Mutating a minibinder against CCR4-NOT transcription complex subunit 4

A tryptophan on a target helix is the landmark of this site, with hydrophobic side chains nearby and acidic residues on either side. The target is CCR4-NOT transcription complex subunit 4 from flowering plants (Mesangiospermae), possibly just one domain of it.

Target sequence: MSDEGEKTCPLCAEEMDLTDQQLKPCKCGYEICVWCWHHIMEMAEKDETEGKCPACRCAYDKDRIVGMAANCERLSSSPRSCSP

The binder has 93 residues and meets the target with two helices.

Starting sequence: SLRMMKRTLMMLVRMQYMSFARLMELERRARRLEKMLRAGMEVRRLKREIRRTERMIRMTERTIRMRKMMIREAQRMIRAQEAAEAAASGAHQ

This is the structural model for those sequences.
């Protein structure tokens, strides 16, 4: 009942809150929580590579978090989630 | 009020994104300091700054985890209020 509409992250199985659900980091529709997205980006920076969506392998936008903090306008103008 | 609850939730969500952005900045700083340390620069000072940066990382991570709990509770309260208002509206029919 209180879990209606609740979603879990496919990578860590934790419940996804509004912050996680709004992130939408890949246009392919594969959603992960902000923690898992952050972990992917952190590991990629350590390896000096691009962080990529686990489902479609498209590179994530490094500025996604900053854009979400400033509002979602940057996301709608930056369609690069699947660039080669 | 429901409107105020939703405004509070959106503020928490924005703060959460800001905290993740700060966390990523701190992690980049820690890596930069580590690289300078490996190059043999100012060893004693760099070790101190790395420890300080790592403490700030842990504090930020703790804040993010606590805020996730606050966001979940705020969402739960909003859903409960919406259900109560829907029931009250149906009772006036």
């Amino acid at each position: 009942m209180s879990d209606e509409g609740e979603k879990t992250c496919p990578l860590c199985a934790e419940e996804m809150d509004l912050t996680d659900q709004q992130l939408k980091p890949c246009k392919c529709g594969y959603e992960i929580c902000v923690w898992c997205w952050h972990h992917i980006m952190e590991m990629a920076e350590k390896d000096e590579t691009e962080g990529k969506c686990p489902a479609c392998r498209c590179a994530y936008d490094k500025d996604r978090i900053v854009g979400m903090a400033a509002n979602c306008e940057r996301l709608s103008s930056s369609p690069r989630s699947c660039s080669p | 009020s429901l409107r105020m609850m939703k405004r509070t939730l959106m503020m928490l969500v924005r703060m959460q994104y800001m905290s993740f952005a700060r966390l990523m900045e701190l992690e980049r700083r820690a890596r930069r300091l580590e690289k300078m340390l490996r190059a043999g620069m100012e060893v004693r000072r760099l070790k101190r700054e790395i420890r300080r940066t790592e403490r700030m990382i842990r504090m930020t991570e703790r804040t993010i985890r606590m805020r996730k709990m606050m966001i979940r509770e705020a969402q739960r309260m909003i859903r409960a209020q919406e259900a109560a208002e829907a029931a009250a509206s149906g009772a006036h029919q």

Every structure and outcome here comes from computation, and none from measurement. Each step mutates the parent, meaning the best design so far.

Is R14Q, in the binder's first helix, a neutral change as far as binding goes? Prediction: yes, neutral. Arginine only grazes target A69, whereas glutamine hydrogen-bonds to that residue's backbone and rests against C72 and E73. The new contacts bring no clear advantage, and the parent stays.

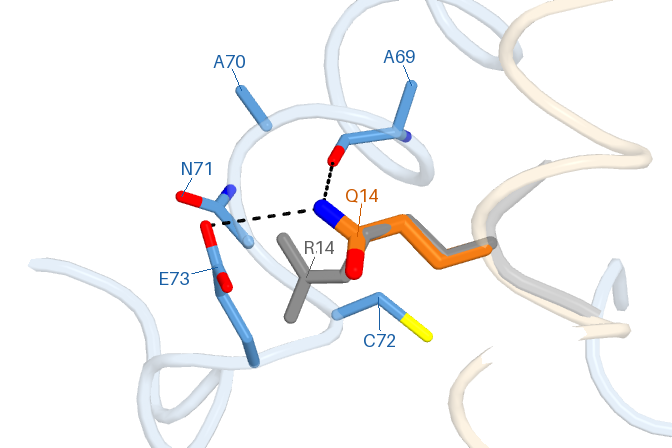
R14Q beside target A69, C72 and E73, with the old side chain gray, the new one orange and target residues blue. Here and below, any dashes link polar atoms that lie close in one sampled model; some don't hold up in repeat predictions, and the text doesn't count them.

Does M24L, further along that helix, leave the target bound more firmly than the parent does? Prediction: no, about as firmly. Methionine touches target W37, H38 and I65, while the shorter, branched leucine reaches only H38. The position seems to tolerate some lost packing, but methionine is retained.

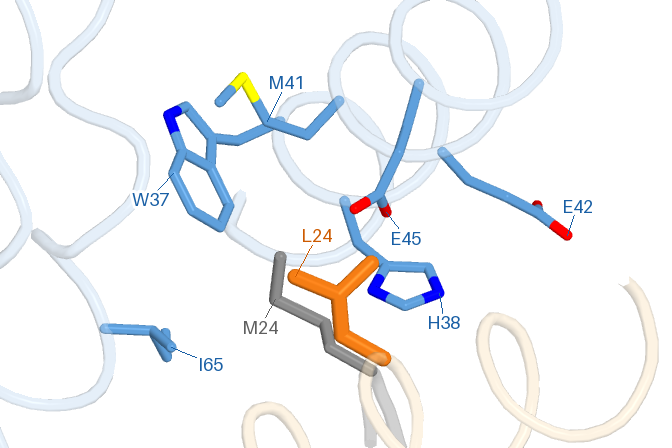
M24L with target W37, H38 and I65.

After F20Y, in the first helix, does the binder hold the target more or less avidly? Prediction: apparently neither. Both rings lie against target V34, W35, H38 and I65, and tyrosine adds a hydrogen bond to the W35 backbone. Elsewhere, binder Y17 gains packing with target C72 and binder E27 with target H38, but binder L23 and I64 lose touch with target W35. Gains and losses may cancel, and phenylalanine stays.

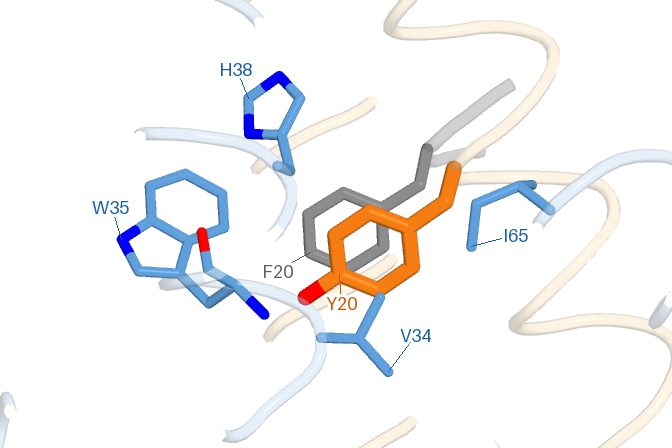
F20Y among target V34, W35, H38 and I65.

Suppose M10W were present, early in the first helix. Would this become a poorer binder? Prediction: no, about as good as before. Methionine has no lasting contact, while the large indole reaches target L18, Q22, C72, L75 and S76. Covering more surface is apparently not enough here, and the mutation is dropped.

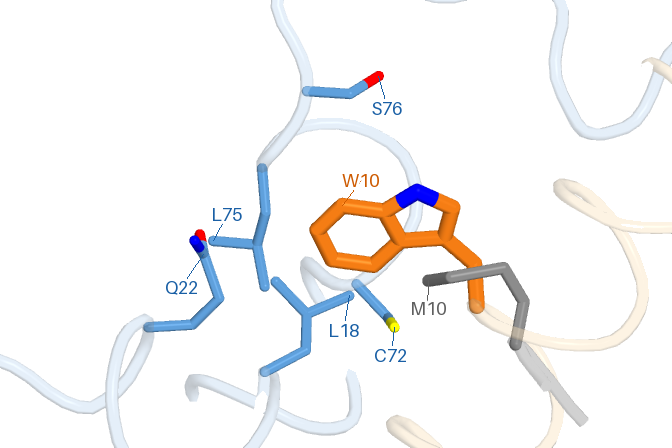
M10W with target L18, Q22, C72, L75 and S76.

Is R79A, in the second helix, neutral for binding? Prediction: yes, neutral. Alanine gives up the salt bridge to target E6, while binder R14 picks up contact with target E73. A peripheral ion pair may be worth little when water competes for both charges. The parent is unchanged.

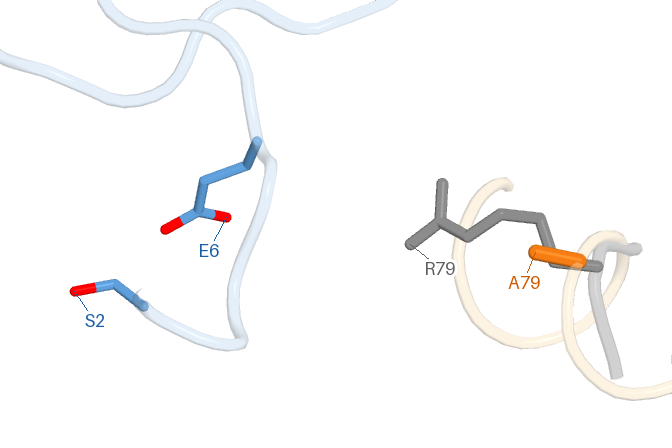
R79A near target S2 and E6.

Would you expect R72L, also in the second helix, to leave the target more firmly bound? Prediction: yes, more firmly. Arginine lies against target E15 and forms a salt bridge with it. Leucine loses that bridge but touches both E15 and D17 in the target's loop, and binder R14 again meets target E73. Even acidic residues offer carbon atoms to pack against, and leucine may cover them with less cost in flexibility. R72L joins the parent.

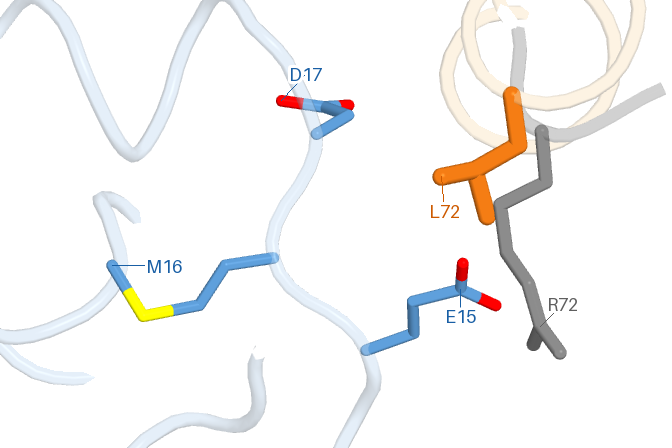
R72L beside target E15, M16 and D17.

With Y17F in the first helix, is the target bound more or less avidly? Prediction: less avidly, it seems. Phenylalanine keeps the ring's contacts with target T19, I65, M68, A69 and C72, and also touches L23. It lacks the hydroxyl, however, that hydrogen-bonds to the backbone of target T19 and L23. Leaving those backbone groups without their partner probably explains the loss, and tyrosine is kept.

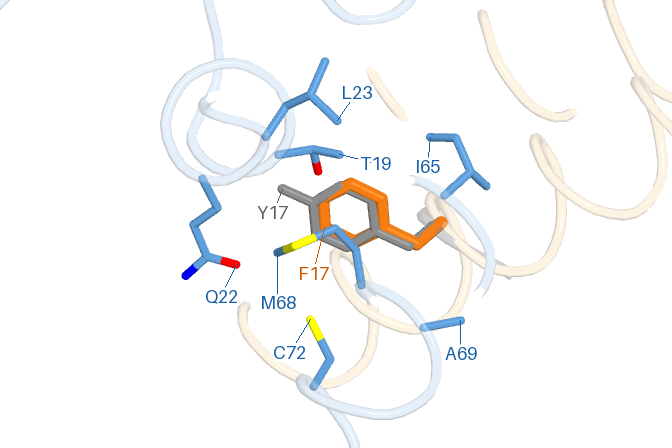
Y17F among target T19, L23, I65, M68, A69 and C72.

Suppose the first helix carried V13S. Would the binder be poorer for it? Prediction: yes, poorer. Valine nestles against target L18 and T19, and serine trades that packing for hydrogen bonds to target T19 and Q22. Bonds that water could supply equally well probably do not repay the lost hydrophobic contact. Valine remains.

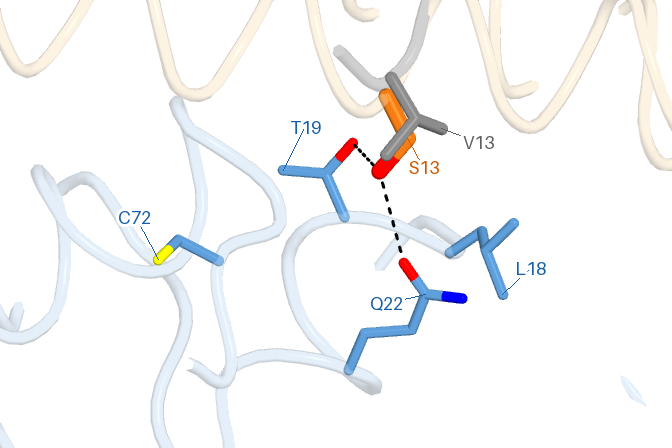
V13S with target L18, T19 and Q22.

Is E61K, a charge reversal in the second helix, neutral as far as binding goes? Prediction: no, it is beneficial. Glutamate and lysine both lean on target W35, so the contacts alone do not explain this. A positive side chain may suit the electron-rich indole, or this generally acidic target, better than a negative one. E61K is carried forward alongside R72L.

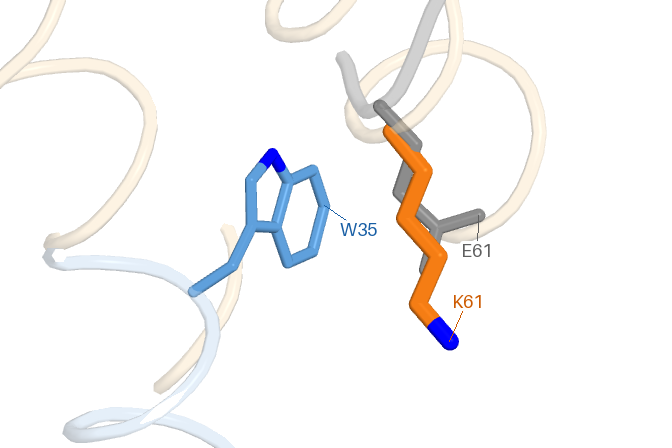
E61K beside target W35.

Does S89T, near the end of the second helix, make the binder grip more firmly? Prediction: no, just as firmly. Neither serine nor threonine makes a lasting contact with the target, so the added methyl group presumably has nothing to act on. Serine stays.

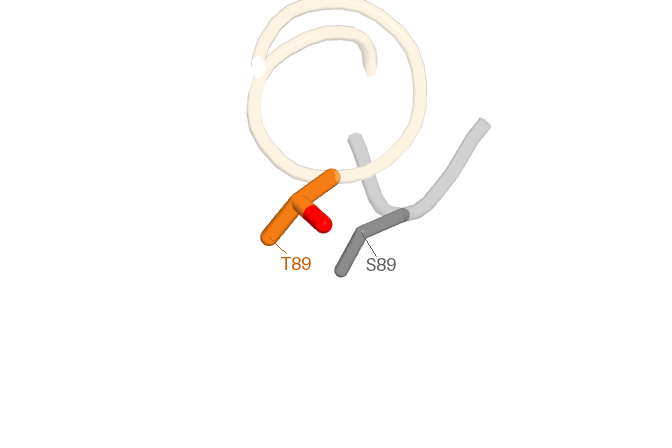
S89T with the old binder laid onto the new pose, and no target residue close enough to draw.

After V13W, does the binder hold on more or less avidly? Prediction: less avidly, it appears. Tryptophan retains valine's contacts with target L18 and T19 and extends to Q22 and C72, so lost contact is not the explanation. Taken with serine, this suggests a spot suited to a compact hydrophobic group, where an indole may fit awkwardly. The parent keeps valine.

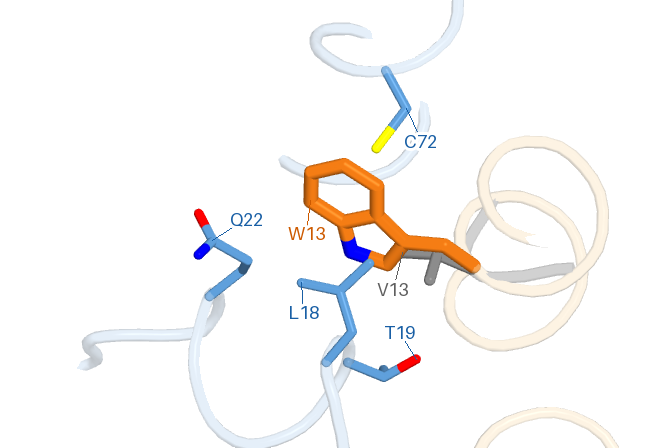
V13W with target L18, T19, Q22 and C72.

Imagine E27G in the first helix. Would that make a poorer binder? Prediction: no, about as good as before. Glutamate hydrogen-bonds to target H38 but also lies against the like-charged target E42. Glycine touches neither, so a favorable and an unfavorable interaction may disappear together. The mutation is not adopted.

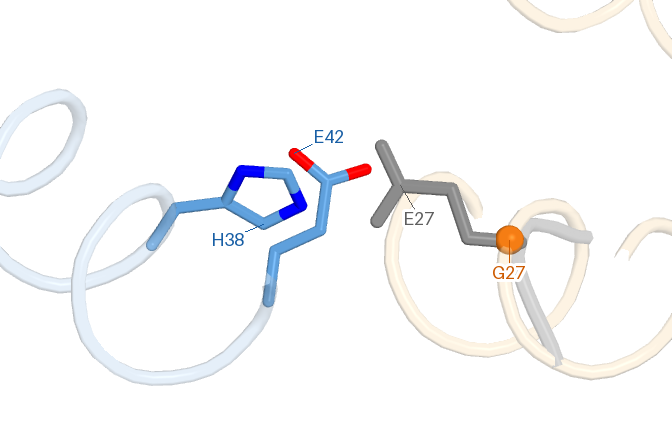
E27G near target H38 and E42.

Is M10L a neutral change for binding? Prediction: yes, neutral. In this parent, methionine only brushes target L18, and leucine makes similarly faint contact with target S76. Exchanging one marginal hydrophobic side chain for another seems to matter little, and methionine stays.

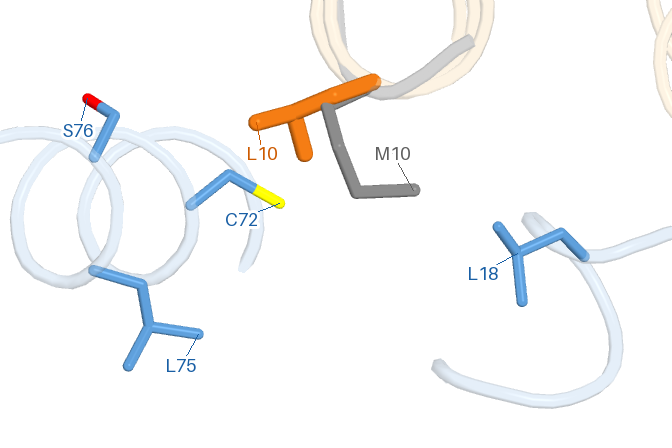
M10L with target L18, C72, L75 and S76.

Do you think K61R leaves the target more firmly bound than the parent does? Prediction: no, just as firmly. Arginine rests against target W35 as lysine does. This fits the idea that charge matters more here than the exact shape of the side chain. Lysine is retained.

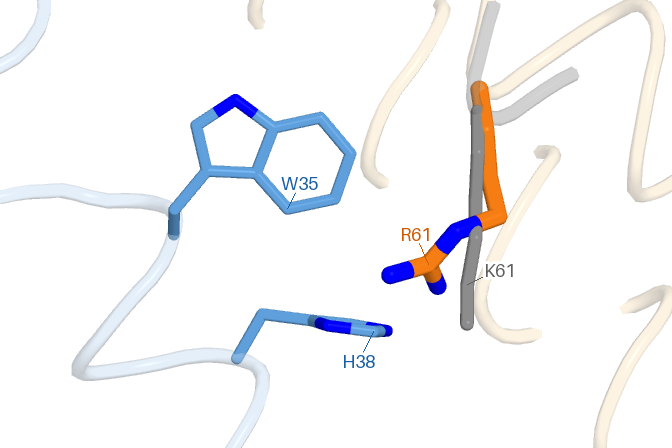
K61R beside target W35 and H38.

With M10Q, is binding more or less avid? Prediction: apparently neither, as it looks unchanged. Methionine skims target L18, and glutamine skims L18 and Q22. A polar amide is probably tolerated because the position is hardly buried. The parent stands.

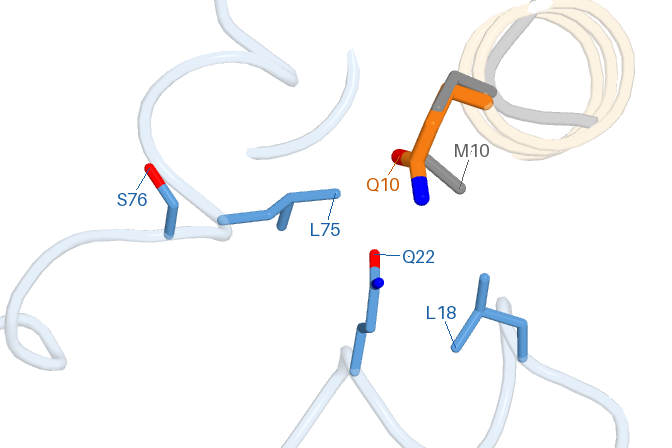
M10Q near target L18 and Q22.

Suppose R79K were present. Would the design bind more poorly? Prediction: no, about as well as before. In the current parent, arginine has no persistent target contact, and lysine finds none either. This agrees with the indifference to alanine here, and arginine stays.

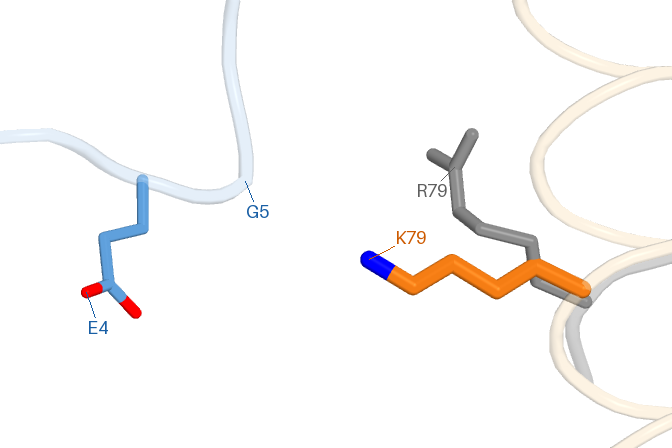
R79K near target E4 and G5.

Is M10I neutral where binding is concerned? Prediction: yes, neutral. Isoleucine loses methionine's glancing touch on target L18 and makes no stable contact of its own. Like tryptophan, leucine and glutamine, it suggests that this position contributes little, and it is not kept.

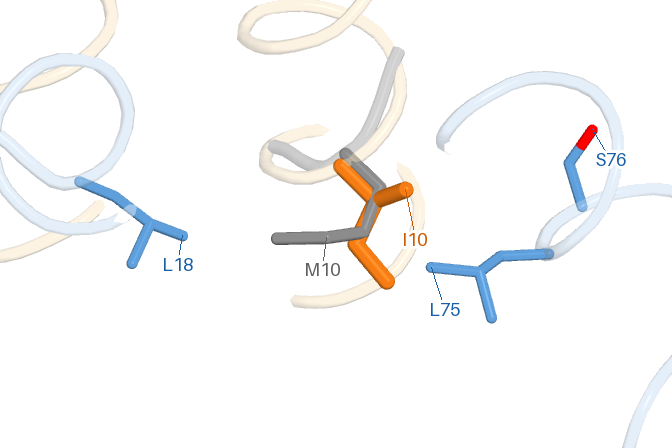
M10I with target L18, L75 and S76.

The best design overall is the starting binder with E61K/R72L. It is predicted to bind better than the start, and its interface is modelled with confidence.

Final sequence: SLRMMKRTLMMLVRMQYMSFARLMELERRARRLEKMLRAGMEVRRLKREIRRTERMIRMTKRTIRMRKMMILEAQRMIRAQEAAEAAASGAHQ

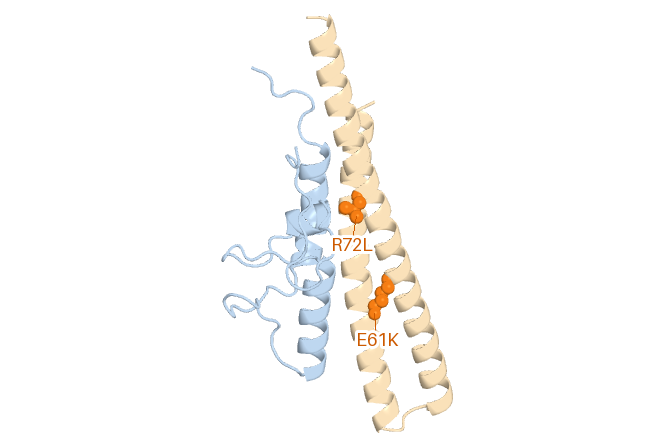
The final complex, with the target pale blue, the binder pale orange and the side chains of E61K/R72L as orange spheres.

So what does this target want from a binder? On the first helix, the predictions favor a compact hydrophobic residue at position 13, against target L18 and T19, and a tyrosine at 17 whose hydroxyl reaches the target backbone. An aromatic ring at binder position 20, either phenylalanine or tyrosine, sits against target V34, W35, H38 and I65.

On the second helix, they favor lysine or arginine at 61 beside target W35, and leucine at 72 against target E15 and D17. The model also pairs binder K68 with target D17 and D20, binder R28 and R31 with target E45, and binder Q75 with the backbone of target L18, although no step tests these.

The predictions argue against serine or tryptophan at binder position 13, removing the hydroxyl at 17, and glutamate at 61. They are indifferent to the mutations tried at 10, 14, 24, 27, 79 and 89, and they do not reward an extra contact or hydrogen bond for its own sake.